Substitutions in an antibody Fv designed against a bacterial cyclase

The target is a bacterial cyclase: MPVMMVKHKVADFKQWKEVFDSMNETRRGYGWTAHEVYQDAGDPNTVTIVNHMKDIQRAKEYGTSDVLRSGMAKAGVVSAPEILFLNDAEFKEY

The starting Fv, numbered sequentially along each chain, is: VH: EVQLVESGGGLVQPGGSLRLSCAASGFTIDDARIHWVRQAPGKGLEWVASIFPGDDDTYYADSVKGRFTISADTSKNTAYLQMNSLRAEDTAVYYCARKGENSPVEAFAYWGQGTLVTVSS VL: DIQMTQSPSSLSASVGDRVTITCRASQSNVLLVAWYQQKPGKAPKLLIYSDTKLHSGVPSRFSGSRSGTDFTLTISSLQPEDFATYYCQQFSFWDITFGQGTKVEIK

Folding the sequences together gives this model.
Amino acid sequence: MPVMMVKHKVADFKQWKEVFDSMNETRRGYGWTAHEVYQDAGDPNTVTIVNHMKDIQRAKEYGTSDVLRSGMAKAGVVSAPEILFLNDAEFKEY
Amino acid sequence: EVQLVESGGGLVQPGGSLRLSCAASGFTIDDARIHWVRQAPGKGLEWVASIFPGDDDTYYADSVKGRFTISADTSKNTAYLQMNSLRAEDTAVYYCARKGENSPVEAFAYWGQGTLVTVSS
Amino acid sequence: DIQMTQSPSSLSASVGDRVTITCRASQSNVLLVAWYQQKPGKAPKLLIYSDTKLHSGVPSRFSGSRSGTDFTLTISSLQPEDFATYYCQQFSFWDITFGQGTKVEIK
Repeated sequence: MPVMMVKHKVADFKQWKEVFDSMNETRRGYGWTAHEVYQDAGDPNTVTIVNHMKDIQRAKEYGTSDVLRSGMAKAGVVSAPEILFLNDAEFKEY
Repeated sequence: EVQLVESGGGLVQPGGSLRLSCAASGFTIDDARIHWVRQAPGKGLEWVASIFPGDDDTYYADSVKGRFTISADTSKNTAYLQMNSLRAEDTAVYYCARKGENSPVEAFAYWGQGTLVTVSS
Repeated sequence: DIQMTQSPSSLSASVGDRVTITCRASQSNVLLVAWYQQKPGKAPKLLIYSDTKLHSGVPSRFSGSRSGTDFTLTISSLQPEDFATYYCQQFSFWDITFGQGTKVEIK
């Protein structure tokens, strides 16, 4: 199952999260199925998102869209994102 | 039919200014990102700037940042590139370009024919 | 910040030859790549977008592929009208850069 991992800094997490959540239907329309949101342990305004998707090509198209650009600007993203496209290899509990 | 027509090129002295126009027809520029791409004589393509007029969102290449300003007049369906503090290395054919109608990505299906800017003493 | 290094800078080929042009991205976070053909005195023409998709009206002898940070344009059987300069272009989060071009000349 492919994922898109995005890391960026935001001006304010609470305000970012409000706008992020407002885009849930838009993400679903591009084929996203779930997300995980993490705050950096040392800086709560450095955010890592793991986005789950059905179609990696569709996800890349979203990543190049003005819809995403406008949403990130509205949400107060203040750094260039680091973006990775990953496939799952293993999950294991001990 | 989508068309883009550039105008405003010419000869200008170093340190001078020039404004280029990109007149659009067949679509409303509010709904599209308009790009400027230039090509120095005998050289490759270089992206310069873009604007999404609907929310006035702009981006610039580092080589022109602070000297060039992209803008749009939606009532005239026209984008502009204001070029200030021109240098010899700004000499190029300037194209405006736009992605395809149903393309989800910024790959330029539509190009104007270009307008030549020459910066020379 | 992403550089696209195109190779070769030029090549000579005959009609009917298979031609391969490669772009290598300086970073792995390139989202999508497009390919253009340009003839002297003309604006570029879009050939391939989204790494592999053929633009409307482009002959099927053109194809694009991606392997990691290497992007390839292939012309399966070169035609007389294909002698031109070819450019790759990356799009990565509203950062756009072109390769330096590959001139395809008649042998």

All structures and effects on binding are computed predictions, not measurements.

The first variant changes light-chain leucine 31 to glycine, removing a CDR-L1 side chain that lies against target Thr64 and Phe85. Versus the starting design, it is predicted to bind worse. No reliable pose emerges, and the leucine probably supplies nonpolar contact that glycine cannot. The starting design remains the incumbent, the best so far.

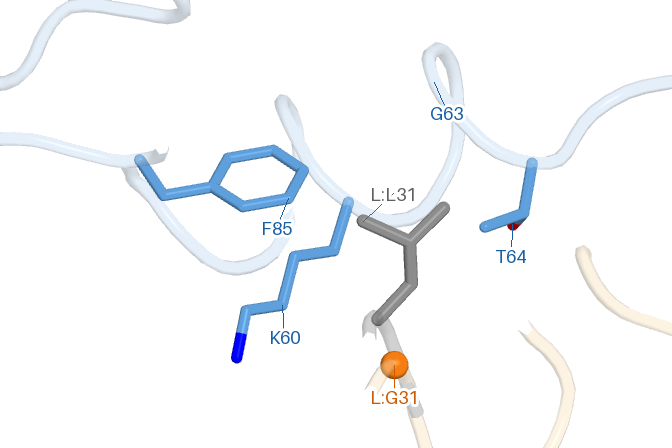
Light-chain leucine 31 to glycine, with the old side chain gray, the new residue orange and target Lys60, Gly63, Thr64 and Phe85 blue. Throughout, dashed lines are the polar contacts of just the one model drawn; the text follows the consensus of the predictions, so the two can differ.

The next variant pairs heavy-chain aspartate 55 to serine with light-chain leucine 32 to methionine. Asp55 forms a salt bridge with target Arg69, and Leu32 rests on target Lys60 and Glu61. With both introduced, predicted affinity falls. The complex cannot be modelled with confidence, and either the lost charge or the more flexible methionine could be responsible.

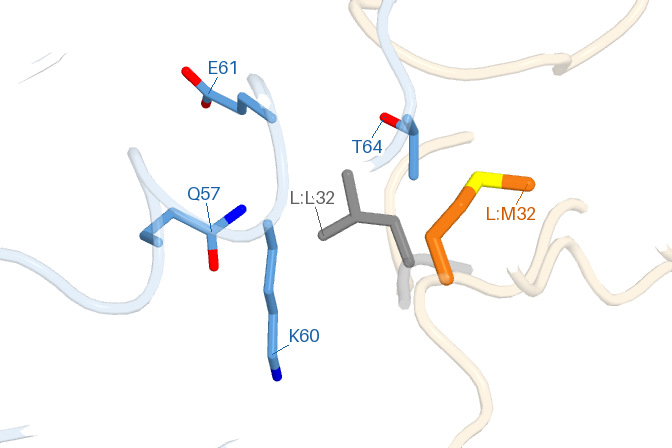
Light-chain leucine 32 to methionine, with target Gln57, Lys60, Glu61 and Thr64.

Two changes are made in CDR-L3: light-chain phenylalanine 91 to aspartate and phenylalanine 93 to glycine. Phe91 contacts target Thr64, and Phe93 contacts target Pro81 and Ile83. The predicted outcome is a large improvement, and this variant becomes the incumbent. Asp91 stays against Thr64, while the Gly93 backbone hydrogen-bonds to target Arg69. The pose shifts, with heavy-chain Asp55 now pairing with target Lys74 and heavy-chain Arg33 trading its salt bridge to target Asp66 for a hydrogen bond to Ser70. Removing two bulky rings may let the Fv settle differently, though neither substitution can be credited alone.

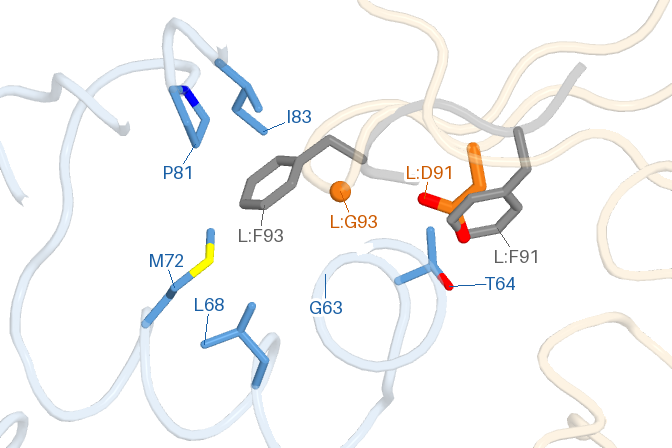
Light-chain phenylalanine 91 to aspartate and phenylalanine 93 to glycine, with target Gly63, Thr64, Leu68, Met72, Pro81 and Ile83.

Heavy-chain phenylalanine 52 to isoleucine is combined with light-chain aspartate 91 to valine. The original residues touch target Ser70 and Thr64, respectively. In the presence of this pair, predicted binding is greatly diminished, and the incumbent stands. No dependable pose is found. Both replacements branch close to the backbone and may fit poorly, but their effects cannot be separated.

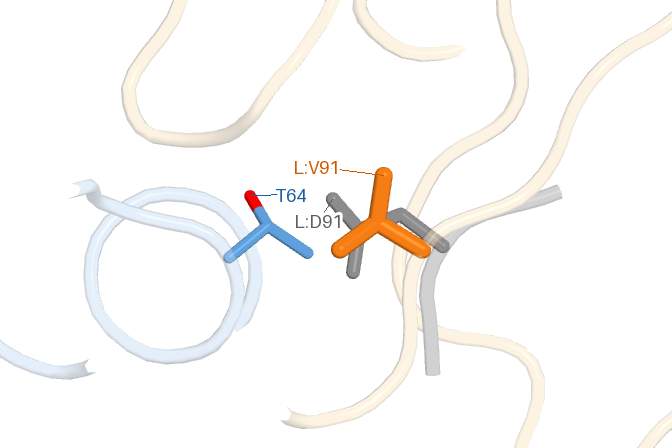
Light-chain aspartate 91 to valine, overlaid on the incumbent's pose, with target Thr64.

The following variant carries heavy-chain arginine 33 to tryptophan and light-chain serine 92 to asparagine. Arg33, in CDR-H1, lies against target Asp66 and Arg69 and hydrogen-bonds to Ser70, whereas Ser92 only grazes target Ile83. What the pair does is boost predicted binding, and both substitutions are carried forward. Trp33 sits on Asp66 and Ser70, and Asn92 remains marginal. Heavy-chain Tyr59 gains a hydrogen bond to Asp66, and heavy-chain Asp57 takes over the Lys74 salt bridge from Asp55. Removing a positive charge beside Arg69 may help, although the change at 92 could also contribute.

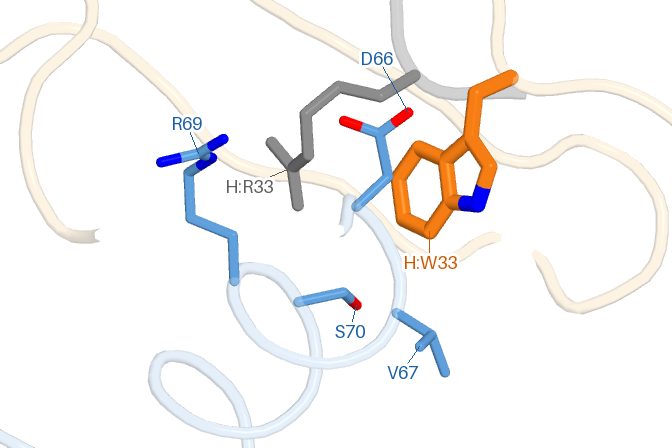
Heavy-chain arginine 33 to tryptophan, with target Asp66, Val67, Arg69 and Ser70.

Heavy-chain serine 103 to aspartate alters a CDR-H3 residue with no consistent target contact. The binder with this substitution is predicted to be comparable to the incumbent, which is retained. Asp103 comes near the like charge of target Glu61. Heavy-chain Trp33 gains hydrogen bonds to target Ser70 and the Asp66 backbone, while heavy-chain His35 and Tyr59 lose theirs to Asp66, so gains and losses may cancel.

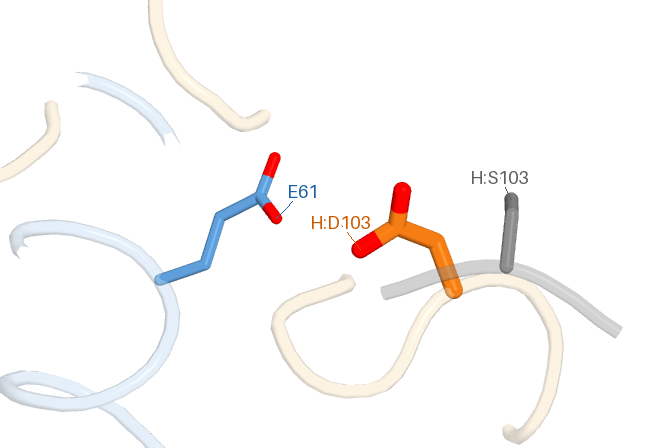
Heavy-chain serine 103 to aspartate, with target Glu61.

Heavy-chain tryptophan 33 to asparagine replaces the ring lying on target Asp66 and Ser70. Versus the incumbent, this variant is predicted to bind better, and it takes over. Asn33 keeps only the Asp66 contact. Elsewhere in the heavy chain, Asp55 reclaims the Lys74 salt bridge from Asp57, Glu106 meets target Glu61, and Tyr59 leaves Asp66. A compact, neutral polar residue may suit the edge of a carboxylate better than a bulky ring does.

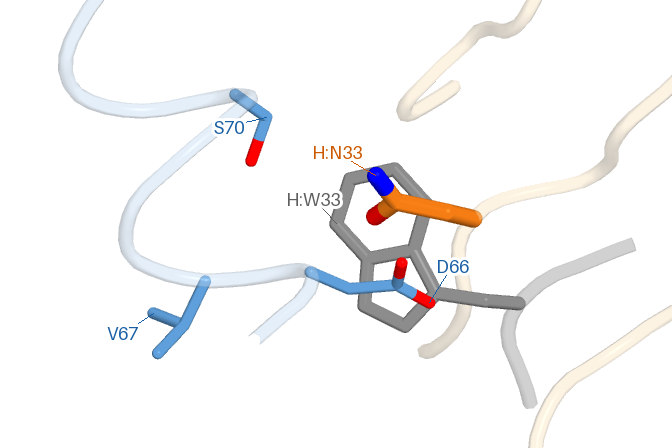
Heavy-chain tryptophan 33 to asparagine, with target Asp66, Val67 and Ser70.

Heavy-chain tyrosine 59 to leucine is tested with light-chain glycine 93 to aspartate. Tyr59, in CDR-H2, covers target Arg69 and Ser70, and Gly93 lightly brushes target Gly63, Thr64, Arg69, Met72 and Pro81. With these introduced, predicted affinity falls sharply, and the variant is set aside. Leu59 contacts Arg69 and Ala73, and Asp93 presses on Gly63 and Leu68. Arg69 gains a salt bridge with light-chain Asp91 but loses its packing with light-chain Trp94. Placing a charge in a largely nonpolar recess may be costly, as may the rearrangement around Arg69.

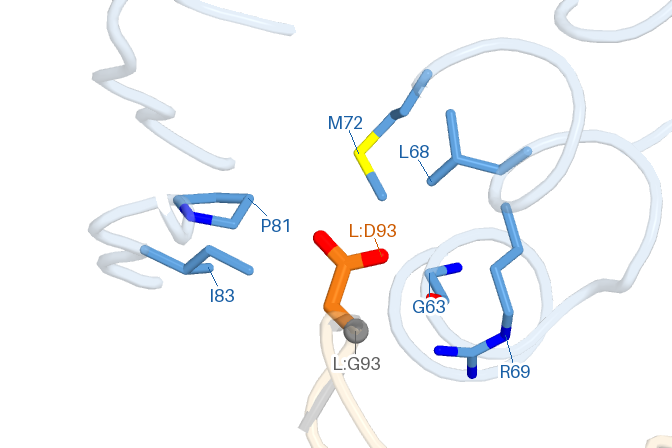
Light-chain glycine 93 to aspartate, with target Gly63, Leu68, Arg69, Met72, Pro81 and Ile83.

Two changes are made in CDR-H3: heavy-chain lysine 99 to asparagine and glutamate 106 to leucine. Lys99 forms a salt bridge with target Asp66 and a hydrogen bond to the Thr64 backbone. Glu106 hydrogen-bonds to target Tyr30 and touches Glu61 and Ser65. The predicted outcome is a steep decline, so neither is kept. The pose shifts, leaving Asn99 without a stable contact and Leu106 on target Arg69, while heavy-chain Asn33 and His35 both lose Asp66. Disruption of the network around Asp66 is a likely cause.

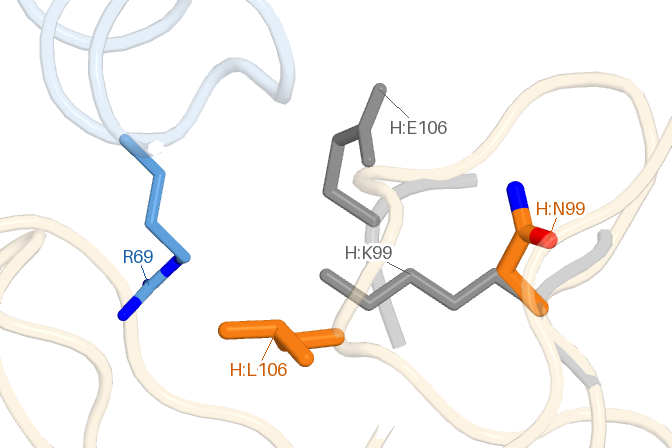
Heavy-chain lysine 99 to asparagine and glutamate 106 to leucine, with the incumbent overlaid on the new pose and target Arg69 shown.

Heavy-chain lysine 99 to asparagine is next paired with light-chain tryptophan 94 to isoleucine. Lys99 holds target Asp66 and Thr64, while Trp94 spreads across target Arg69, Met72 and the loop from Val77 to Pro81, its backbone hydrogen-bonding to Arg69. In the presence of both, predicted binding is strongly diminished, and the incumbent stays. The variant yields no trustworthy pose. Isoleucine probably cannot cover the same surface as the indole ring, but the missing lysine might alone explain the result.

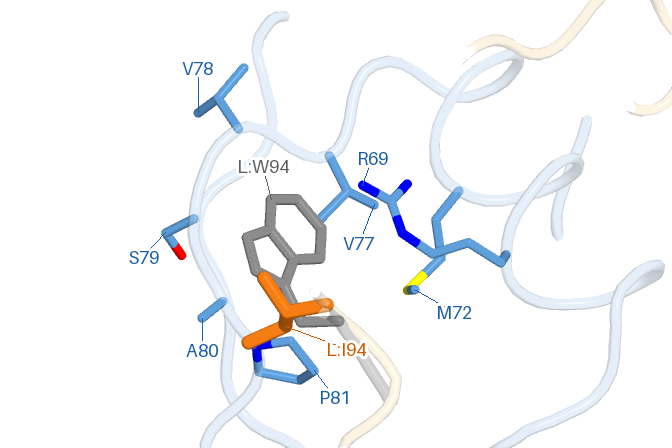
Light-chain tryptophan 94 to isoleucine, overlaid on the incumbent's pose, with target Arg69, Met72 and Val77 to Pro81.

Light-chain leucine 32 to proline changes a CDR-L1 residue that now spans target Lys60, Glu61 and Thr64. Its effect is to reduce predicted binding greatly, and leucine is retained. Pro32 reaches only Lys60. Light-chain Asn29 picks up target Ile83 and Leu84, but light-chain Trp94 no longer rests on Arg69. Proline's short ring and constrained backbone probably reshape the loop and weaken its fit against the target helix.

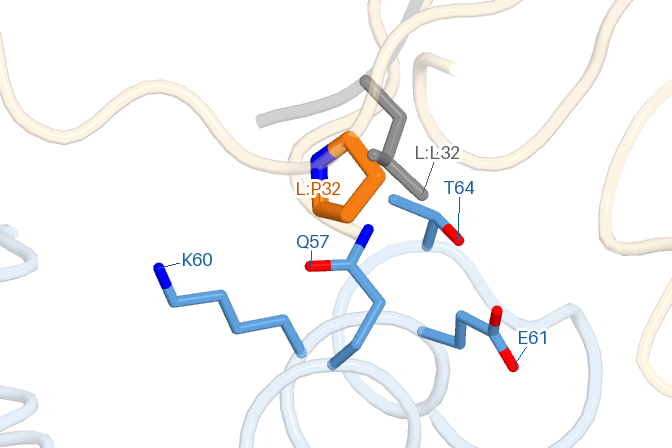
Light-chain leucine 32 to proline, with target Gln57, Lys60, Glu61 and Thr64.

Light-chain glycine 93 to alanine adds a methyl group at a position that only skims the target around Gly63 and Pro81. The binder with alanine is predicted to match the incumbent, and glycine stays. Ala93 touches Gly63, and light-chain Leu31 gains contact with target Lys60. There appears to be room for a very small side chain, but no clear benefit from one.

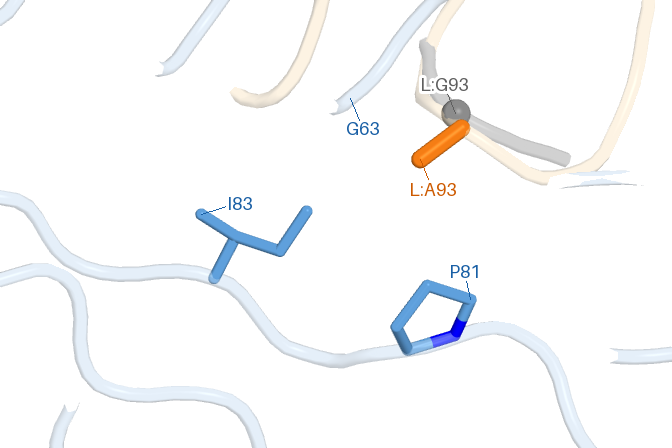
Light-chain glycine 93 to alanine, with target Gly63, Pro81 and Ile83.

Heavy-chain asparagine 33 to lysine is combined with light-chain aspartate 91 to serine. Asn33 lies on target Asp66 and Asp91 on target Thr64. Versus the incumbent, the pair is predicted to bind far worse and is not adopted. Its pose is too uncertain to interpret. A long cation at 33 may be awkward near target Arg69, as suspected for arginine, but the loss of Asp91 is an equally plausible cause.

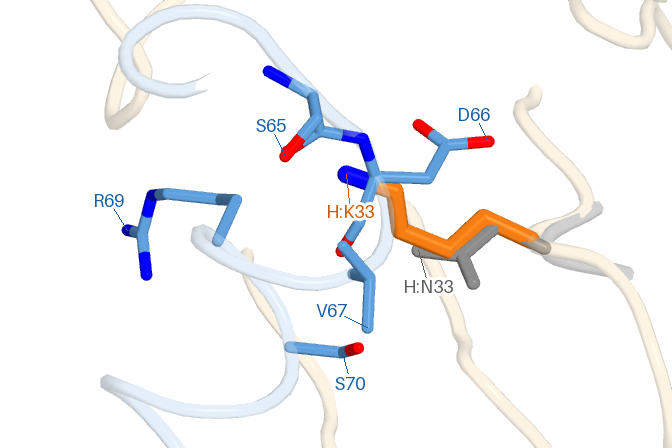
Heavy-chain asparagine 33 to lysine, overlaid on the incumbent's pose, with target Ser65, Asp66, Val67, Arg69 and Ser70.

Another variant joins heavy-chain tyrosine 59 to phenylalanine with heavy-chain lysine 99 to valine. Tyr59 contacts target Arg69 and Ser70, and Lys99 engages target Asp66 and Thr64. With these introduced, predicted affinity drops steeply, leaving the incumbent in place. Phe59 lies on Arg69 and Ala73, and Val99 makes no lasting contact. Heavy-chain Asn33 gains a hydrogen bond to Asp66, but heavy-chain His35 loses its own, and the salt bridge from heavy-chain Asp55 to target Lys74 disappears. Every variant lacking Lys99 fares badly, which implicates its charge and reach, although each carries a second substitution.

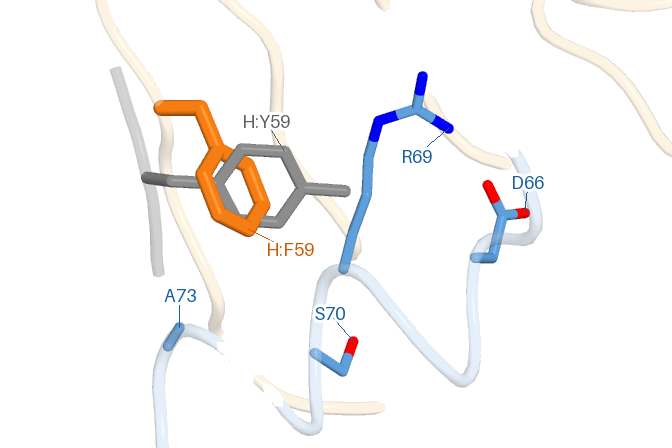
Heavy-chain tyrosine 59 to phenylalanine, with target Asp66, Arg69, Ser70 and Ala73.

A change is made to each chain: heavy-chain tyrosine 59 to leucine and light-chain serine 50 to asparagine. Tyr59 sits over target Arg69 and Ser70, while the Ser50 backbone, in CDR-L2, hydrogen-bonds to target Gln57. The predicted outcome is a decline, and the incumbent is kept. Asn50 scarcely reaches Gln57 and Glu61, and light-chain Lys53 loses its salt bridge to Glu61. Leu59 contacts Arg69 and Ala73, and Arg69 again exchanges packing with light-chain Trp94 for a salt bridge with light-chain Asp91. This recurrence suggests that Leu59 drives the rearrangement, and that the earlier, larger loss owes something to Asp93.

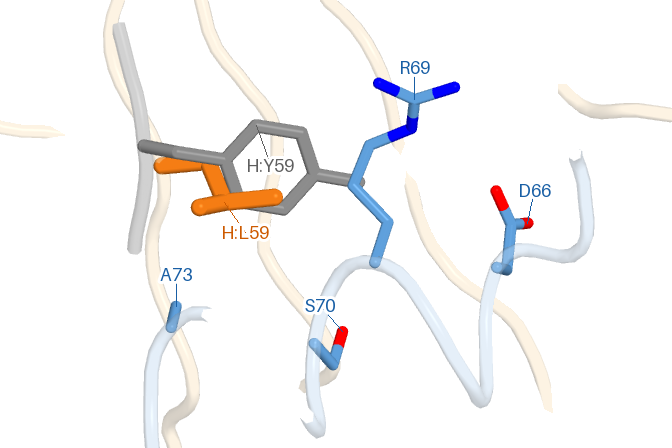
Heavy-chain tyrosine 59 to leucine, with target Asp66, Arg69, Ser70 and Ala73.

Heavy-chain glutamate 106 to serine shortens the residue that hydrogen-bonds to target Tyr30 and touches Glu61 and Ser65. In its presence, predicted binding appears unaffected, and the incumbent is unchanged. Ser106 contacts target Thr64 instead. The glutamate thus seems dispensable, perhaps because its hydrogen bond is offset by the nearby negative charge of Glu61.

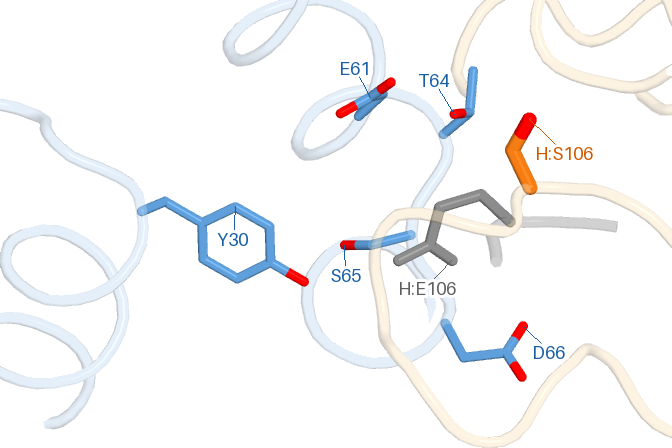
Heavy-chain glutamate 106 to serine, with target Tyr30, Glu61, Thr64, Ser65 and Asp66.

Light-chain serine 50 to lysine lengthens the residue whose backbone bonds to target Gln57. What the lysine does is reduce predicted binding, so serine stays. Lys50 forms a salt bridge with target Glu61, but light-chain Lys53, light-chain Leu32 and heavy-chain Glu106 all lose their contacts with that residue. The new ion pair merely replaces an existing one, and, like asparagine, the larger side chain probably disturbs its neighbors.

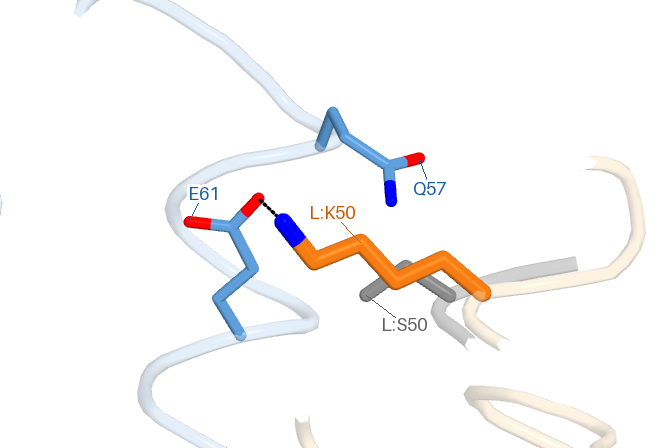
Light-chain serine 50 to lysine, with target Gln57 and Glu61.

The best design overall carries heavy-chain Asn33 and light-chain Asp91, Asn92 and Gly93. It is predicted to bind far better than the starting design, with a confidently modelled interface. Its sequence is: VH: EVQLVESGGGLVQPGGSLRLSCAASGFTIDDANIHWVRQAPGKGLEWVASIFPGDDDTYYADSVKGRFTISADTSKNTAYLQMNSLRAEDTAVYYCARKGENSPVEAFAYWGQGTLVTVSS VL: DIQMTQSPSSLSASVGDRVTITCRASQSNVLLVAWYQQKPGKAPKLLIYSDTKLHSGVPSRFSGSRSGTDFTLTISSLQPEDFATYYCQQDNGWDITFGQGTKVEIK

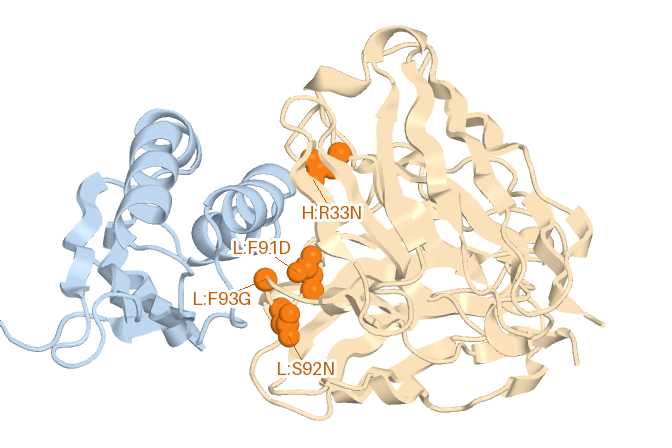
The final complex, with the target pale blue, the binder pale orange and side chains that differ from the start as orange spheres.

For this target, the predictions favor surrounding Asp66 with a long cation at heavy-chain 99, a hydrogen-bonding histidine at heavy-chain 35 and a compact, neutral polar residue at heavy-chain 33. Target Arg69 and the adjoining surface from Met72 to Pro81 appear to suit aromatics, namely heavy-chain Tyr59 and light-chain Trp94. Light-chain leucines 31 and 32 cover the patch formed by target Lys60, Thr64 and Phe85, while heavy-chain Asp55 and light-chain Lys53 complement target Lys74 and Glu61. Several of these preferences rest on paired substitutions or modelled contacts alone.

The predictions also favor aspartate at light-chain 91 together with glycine or alanine at 93, and a small residue at light-chain 50, whereas heavy-chain 103 and 106 tolerate the small or polar alternatives tested. They argue against removing heavy-chain Lys99, placing glycine at light-chain 31 or proline at 32, putting bulk or charge at light-chain 93, and adding salt bridges that displace existing contacts.